How does a small protein grip a surface that mixes greasy side chains, charges and the exposed edge of a β-strand? It has to satisfy backbone hydrogen bonds and cover nonpolar patches without stranding polar groups away from water. That is the problem posed by this ACT domain-containing protein from Colwelliaceae.

Target sequence: MALTLKRLNESFTIHRLSKERDIPDQVFTAPIYFIAKTFNEVSIVLPENIKINSDAIETNWQALEVVGPLDFSLTGILSRIATLLANESISIFAISTFDTDYILVKKEAISAAIETLKLNDYNVIE

Starting minibinder, 77 residues: SSRRARVRRVLAELAAELRRRYGDDLDFAAGPQEPSGERVLIMSPKRPPESEALRRRLRAIYRDAERLFLEAAARLN

The two are predicted to dock like this:
Amino acid sequence: MALTLKRLNESFTIHRLSKERDIPDQVFTAPIYFIAKTFNEVSIVLPENIKINSDAIETNWQALEVVGPLDFSLTGILSRIATLLANESISIFAISTFDTDYILVKKEAISAAIETLKLNDYNVIE
Amino acid sequence: SSRRARVRRVLAELAAELRRRYGDDLDFAAGPQEPSGERVLIMSPKRPPESEALRRRLRAIYRDAERLFLEAAARLN
Repeated sequence: MALTLKRLNESFTIHRLSKERDIPDQVFTAPIYFIAKTFNEVSIVLPENIKINSDAIETNWQALEVVGPLDFSLTGILSRIATLLANESISIFAISTFDTDYILVKKEAISAAIETLKLNDYNVIE
Repeated sequence: SSRRARVRRVLAELAAELRRRYGDDLDFAAGPQEPSGERVLIMSPKRPPESEALRRRLRAIYRDAERLFLEAAARLN
């Protein structure tokens, strides 16, 4: 059964904050965001129209949402997709949520990423 | 067990506890972040924020989640 991904309408920024910084209030105004806590830092993924101050910013990210059918072994799915895209020299930022995975790709690479996925038996809805 | 296995277990337990406490308000997950494979705690909204009161609640939940994350991290070191 082929796995389906959906391209989201939003463009995203990825922010890095040091672990000492509070999350800016603007983050919580967004209809979609991801706060990723690691042991050393916080990464925040936001729609580009939400502006915050941060230690580093990367703009022009597009998102692919894994829609289904879902395998509860999320690590295997992300690893396979990451490998496919890395073989095409496409950089990703991947986010796991409880319900699904998101794969972020730079705007200039999104068309190539979608083509690569389709050639490897994934369905992609734009 | 290895440090990676302990980290995986601690973060999965933390995500489950946060879902128990606050799962009506936020999604919590623990998993690898590619390409690094590093285990992270992910927090994301379940629904668009509708009010200032909801936004204040979400911020408070994040602060509690951060406190619990730091406590768990201290036990691993």

Every structure and binding effect here is computed, not measured.

The binder's second strand pairs with the target's backbone at I35 and K37, while its second helix runs from target F28 to F39. Each mutant is built on, and compared with, the best design so far, called the reference.

## Mutant 1: A73→T

Problem: True or false: A73→T is predicted to cost the binder some binding.

Solution: False; predicted binding is retained. In the binder's second helix, threonine rests against target F39 just as alanine does, while binder L76 loses touch with that ring. The reference stays.

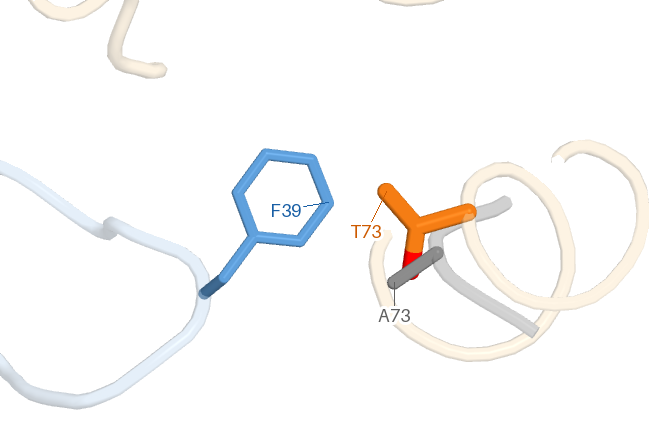
A73→T beside target F39, with the old side chain gray, the new one orange and target residues blue. Here and below, any dashes link polar atoms that lie close in one sampled model; the description keeps to bonds found in a majority of the models.

## Mutant 2: L58→Q

Problem: Does L58→Q strengthen predicted binding?

Solution: Yes, it does. Leucine in the second helix lies against target F28. Glutamine keeps that contact and adds a hydrogen bond to target Y33, which binder M43 now touches too. A hydrocarbon stem with a polar tip probably suits this mixed pair of neighbors. Q58 joins the reference.

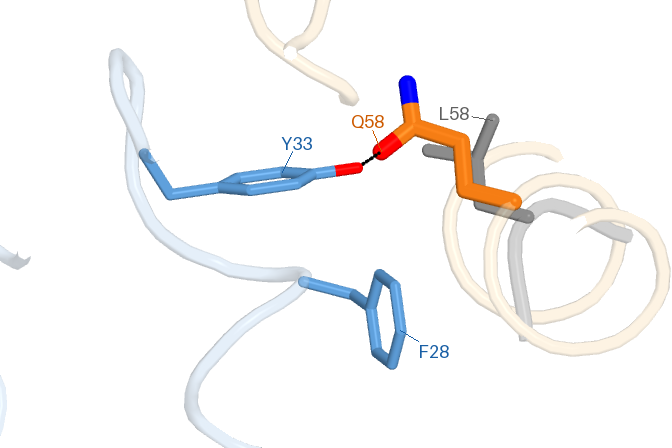
L58→Q with target F28 and Y33.

## Mutant 3: R55→H

Problem: Is modelled binding preserved in the R55→H mutant?

Solution: Preserved and improved. Both residues reach from the second helix to target F28 and T29, so the contacts alone don't explain the gain. A compact ring may settle there more easily than a long, flexible cation. H55 is carried forward.

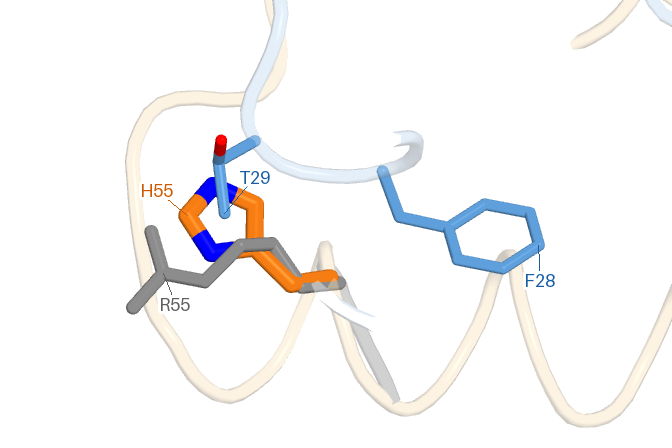
R55→H with target F28 and T29.

## Mutant 4: A29→L

Problem: True or false: A29→L is expected to weaken binding.

Solution: False; the model gains binding. On the binder's first strand, alanine touches target T97 and F98, whereas leucine covers S96 and T97. Several contacts shift elsewhere, but the larger nonpolar side chain plausibly fills the space beside this stretch better. L29 joins Q58 and H55 in the reference.

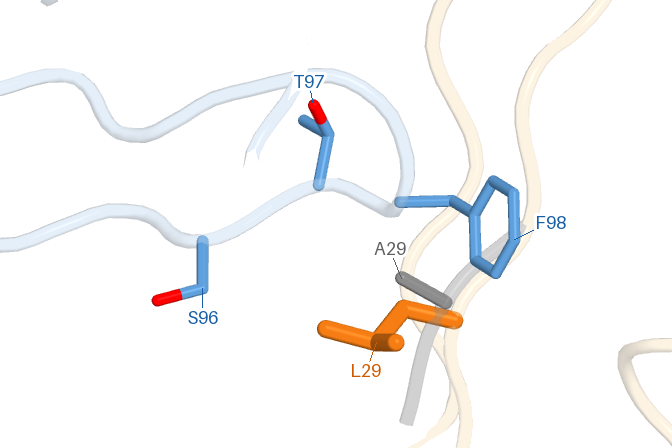
A29→L with target S96, T97 and F98.

## Mutant 5: R19→W

Problem: Does R19→W tighten the modelled interaction?

Solution: No, predicted binding gets weaker. Arginine in the first helix leans on target F98, and so does tryptophan. The contacts reveal little, though arginine's flexibility or its charge near target D99 could matter. R19 stays.

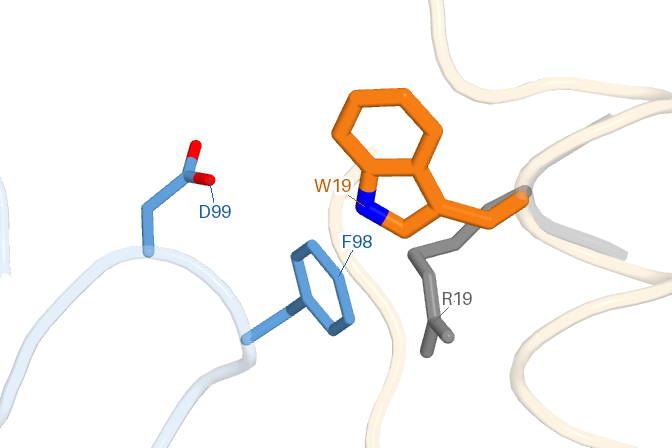
R19→W with target F98 and D99.

## Mutant 6: L41→Y

Problem: Does predicted binding survive L41→Y?

Solution: No, it is sharply reduced. This second-strand residue hydrogen-bonds to target K37, backbone to backbone. Tyrosine keeps that bond and also presses against K37, but binder E38, V40 and P45 lose their respective contacts with target T38, A36 and I32. The ring may disturb how the strand sits, and L41 is kept.

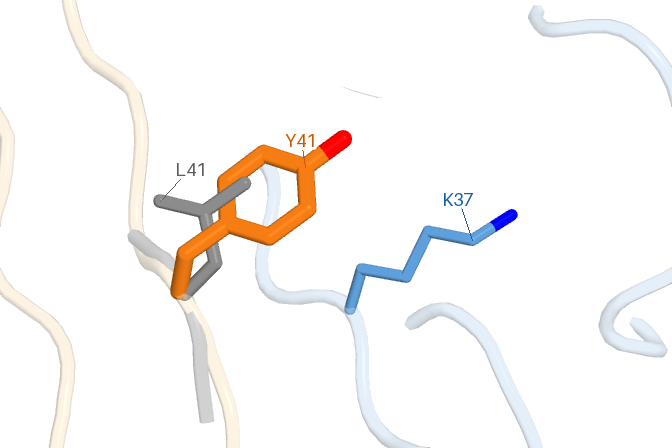
L41→Y beside target K37.

## Mutant 7: R59→F

Problem: True or false: R59→F costs the binder some predicted binding.

Solution: False; it holds about level. Arginine in the second helix touches target F28 and forms a salt bridge with D25. Phenylalanine keeps only the F28 contact, suggesting that the bridge is dispensable or that aromatic packing compensates. The reference keeps R59.

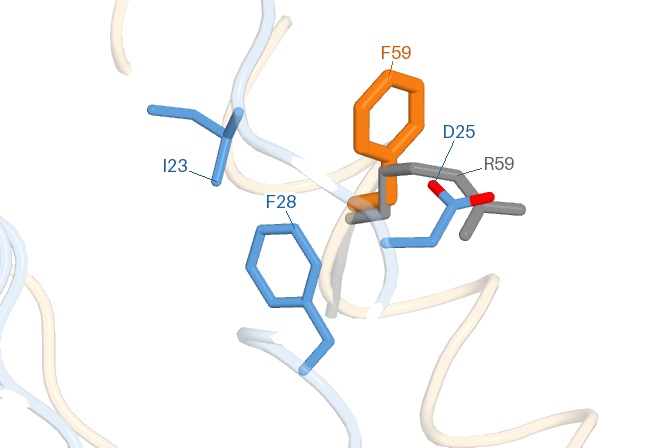
R59→F with target I23, D25 and F28.

## Mutant 8: M43→A

Problem: Is M43→A expected to strengthen binding?

Solution: No, predicted binding stays about the same. Alanine gives up methionine's contact with target Y33 but preserves the second strand's backbone hydrogen bond to target I35. The backbone seems to matter more than the side chain here. M43 remains.

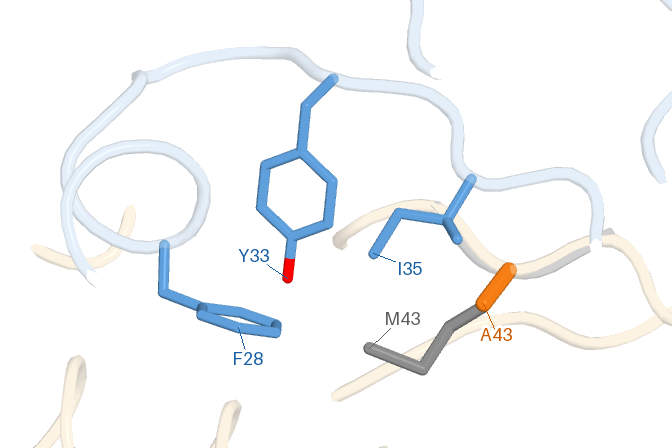
M43→A with target F28, Y33 and I35.

## Mutant 9: L41→W

Problem: Is computed binding preserved with L41→W?

Solution: No, it falls steeply. Like tyrosine, tryptophan keeps the backbone bond to target K37 and adds packing against it. This time the second helix loses contacts: binder F69 leaves target T38, and binder L70 leaves target K37 and F39. Both results suggest that an aromatic ring is too bulky here, so leucine stays.

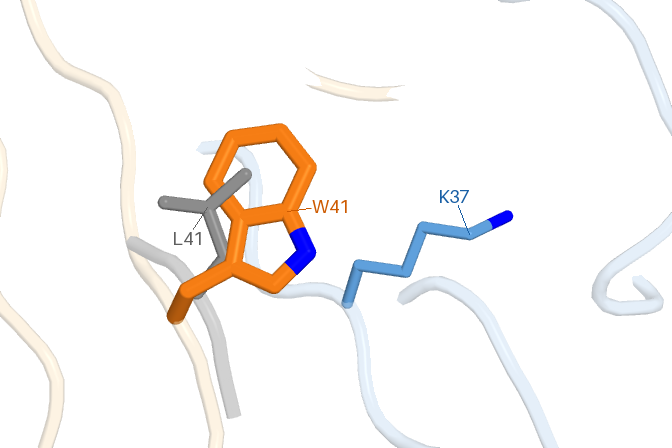
L41→W beside target K37.

## Mutant 10: D27→S

Problem: True or false: the D27→S mutant is predicted to lose binding.

Solution: False; modelled binding is retained. This first-strand aspartate hydrogen-bonds to target T97 and the backbone of F98 and D99, but also sits near D99's negative charge. Serine just hydrogen-bonds to D99. Relief from repulsion may offset the lost bonds. The reference is unchanged.

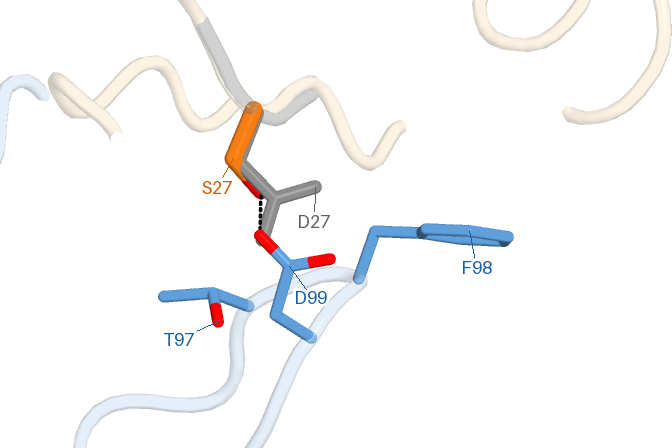
D27→S with target T97, F98 and D99.

## Mutant 11: A73→S

Problem: Does A73→S improve predicted binding?

Solution: No, it stays much the same. Serine makes no lasting contact with the target, whereas alanine touches target F39. Together with the threonine result, this suggests that the contact contributes little. A73 stays.

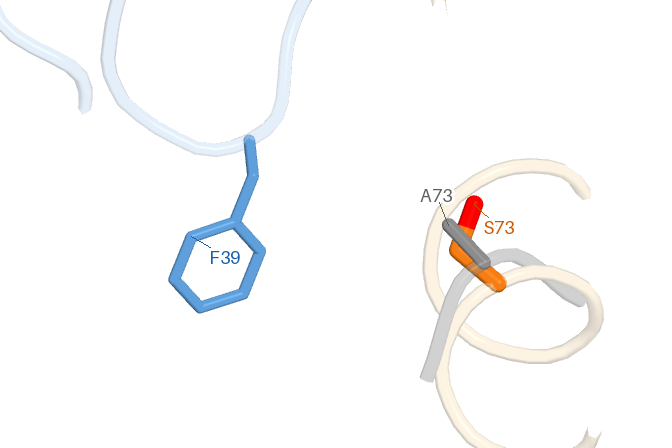
A73→S beside target F39.

## Mutant 12: A74→G

Problem: Is modelled binding maintained after A74→G?

Solution: Yes, essentially. Alanine and glycine both merely graze target F39, so there is probably little to lose at this edge of the interface. Glycine generally makes helices less stable, but no penalty is evident here. A74 is retained.

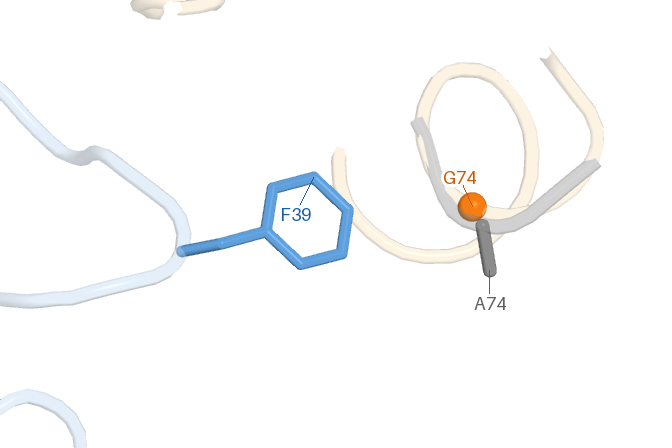
A74→G near target F39.

## Mutant 13: R47→N

Problem: True or false: R47→N would reduce computed binding.

Solution: False; it is about unchanged. This binder loop position only brushes target P31 with either side chain, which probably explains why neither length nor charge matters much. The reference keeps R47.

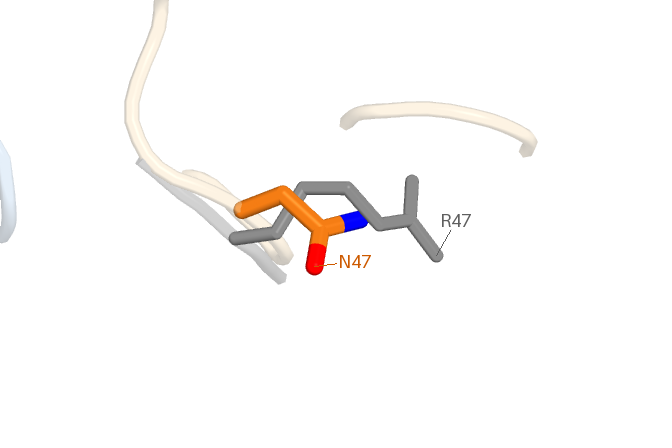
R47→N, with no target residue close enough to be drawn.

## Mutant 14: Y62→E

Problem: Does Y62→E strengthen predicted binding?

Solution: No, it gets much weaker. Tyrosine reaches from the second helix into a nonpolar patch of target I23, F28 and I35. Glutamate still meets I23 and F28 and gains a salt bridge with target K37, but loses I35. The bridge apparently cannot pay for removing a ring and placing a charge in greasy surroundings. Y62 stays.

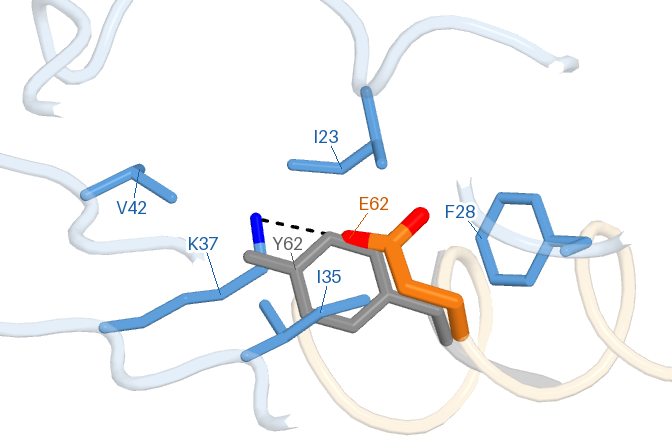
Y62→E with target I23, F28, I35, K37 and V42.

## Mutant 15: F69→T

Problem: Is predicted binding preserved in the F69→T mutant?

Solution: No, it drops substantially. Phenylalanine in the second helix lies across target K37 and T38, while threonine touches K37 and F39. Farther off, binder D27 loses its hydrogen bonds to target T97 and F98. A small, polar side chain probably cannot replace the ring's broad surface, and F69 is kept.

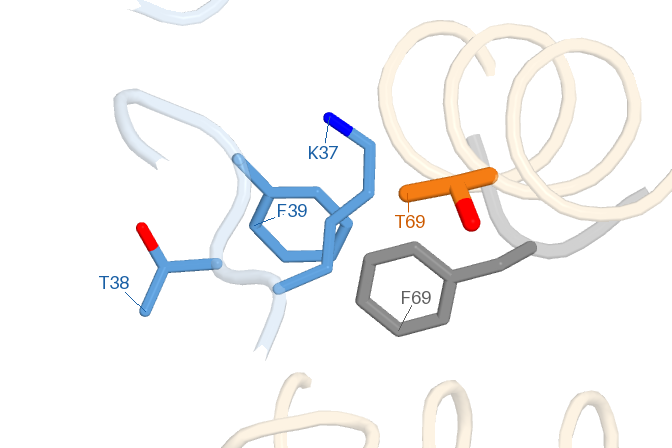
F69→T with target K37, T38 and F39.

## Mutant 16: L29→T

Problem: True or false: L29→T is expected to cost some binding.

Solution: True, predicted binding declines. Threonine keeps leucine's contacts with target S96 and T97 and adds a hydrogen bond to the F98 backbone, but binder D27 lets go of T97 and F98. Since leucine also outperforms alanine, nonpolar bulk seems more useful here than a new hydrogen bond. L29 stays.

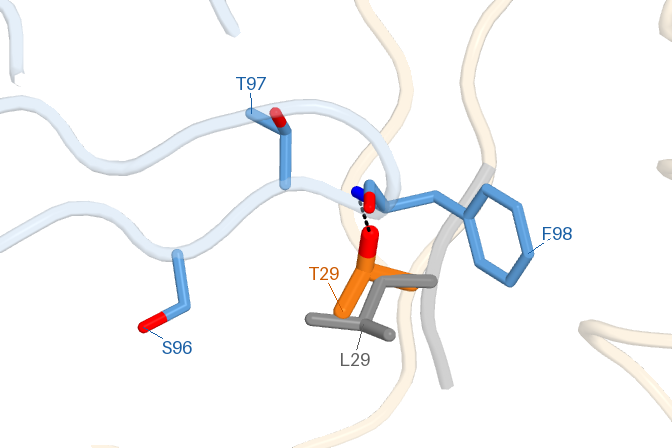
L29→T with target S96, T97 and F98.

## Mutant 17: I42→T

Problem: Does I42→T enhance modelled binding?

Solution: No, it weakens greatly. Isoleucine on the second strand sits against target A36, whereas threonine only skims I35, A36 and S96. Both are β-branched and suit a strand, so the likely cause is lost nonpolar packing beside the paired backbones. I42 remains.

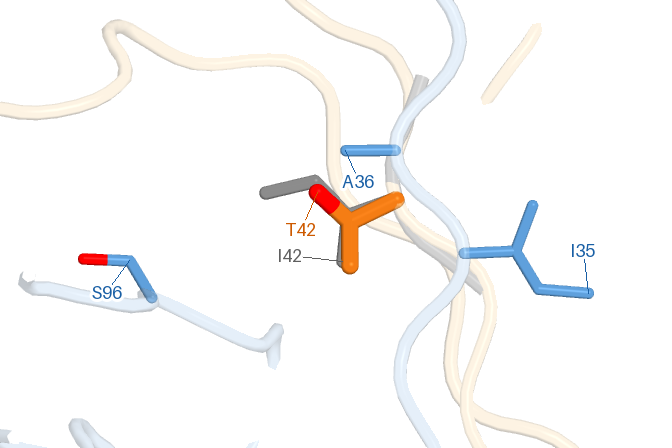
I42→T with target I35, A36 and S96.

## What this target wants

The best design carries A29→L/R55→H/L58→Q. It is predicted to bind far better than the starting design, with a confidently modelled interface.

Final sequence: SSRRARVRRVLAELAAELRRRYGDDLDFLAGPQEPSGERVLIMSPKRPPESEALHRRQRAIYRDAERLFLEAAARLN

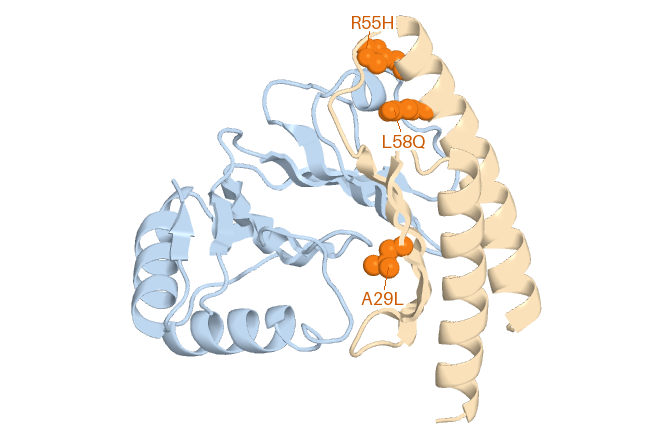
The final complex, with the target pale blue, the binder pale orange and the side chains that differ from the start as orange spheres.

The predictions favor a binder strand whose backbone pairs with target I35 and K37, with leucine at binder position 41 and nonpolar isoleucine at 42. On the second helix, they favor aromatic rings at 62, against target I23, F28 and I35, and at 69, across target K37 and T38.

Around that core, the models prefer histidine at binder position 55 beside target F28, glutamine at 58 to hydrogen-bond with target Y33, leucine at 29 against target S96 and T97, and arginine over tryptophan at 19. Binder positions 27, 43, 47, 59, 73 and 74 tolerate the substitutions tried.

The predictions argue against aromatic bulk at 41, a negative charge at 62, and smaller, polar side chains at 29, 42 or 69. At this site, a new hydrogen bond or salt bridge looks most promising when the existing nonpolar packing is kept.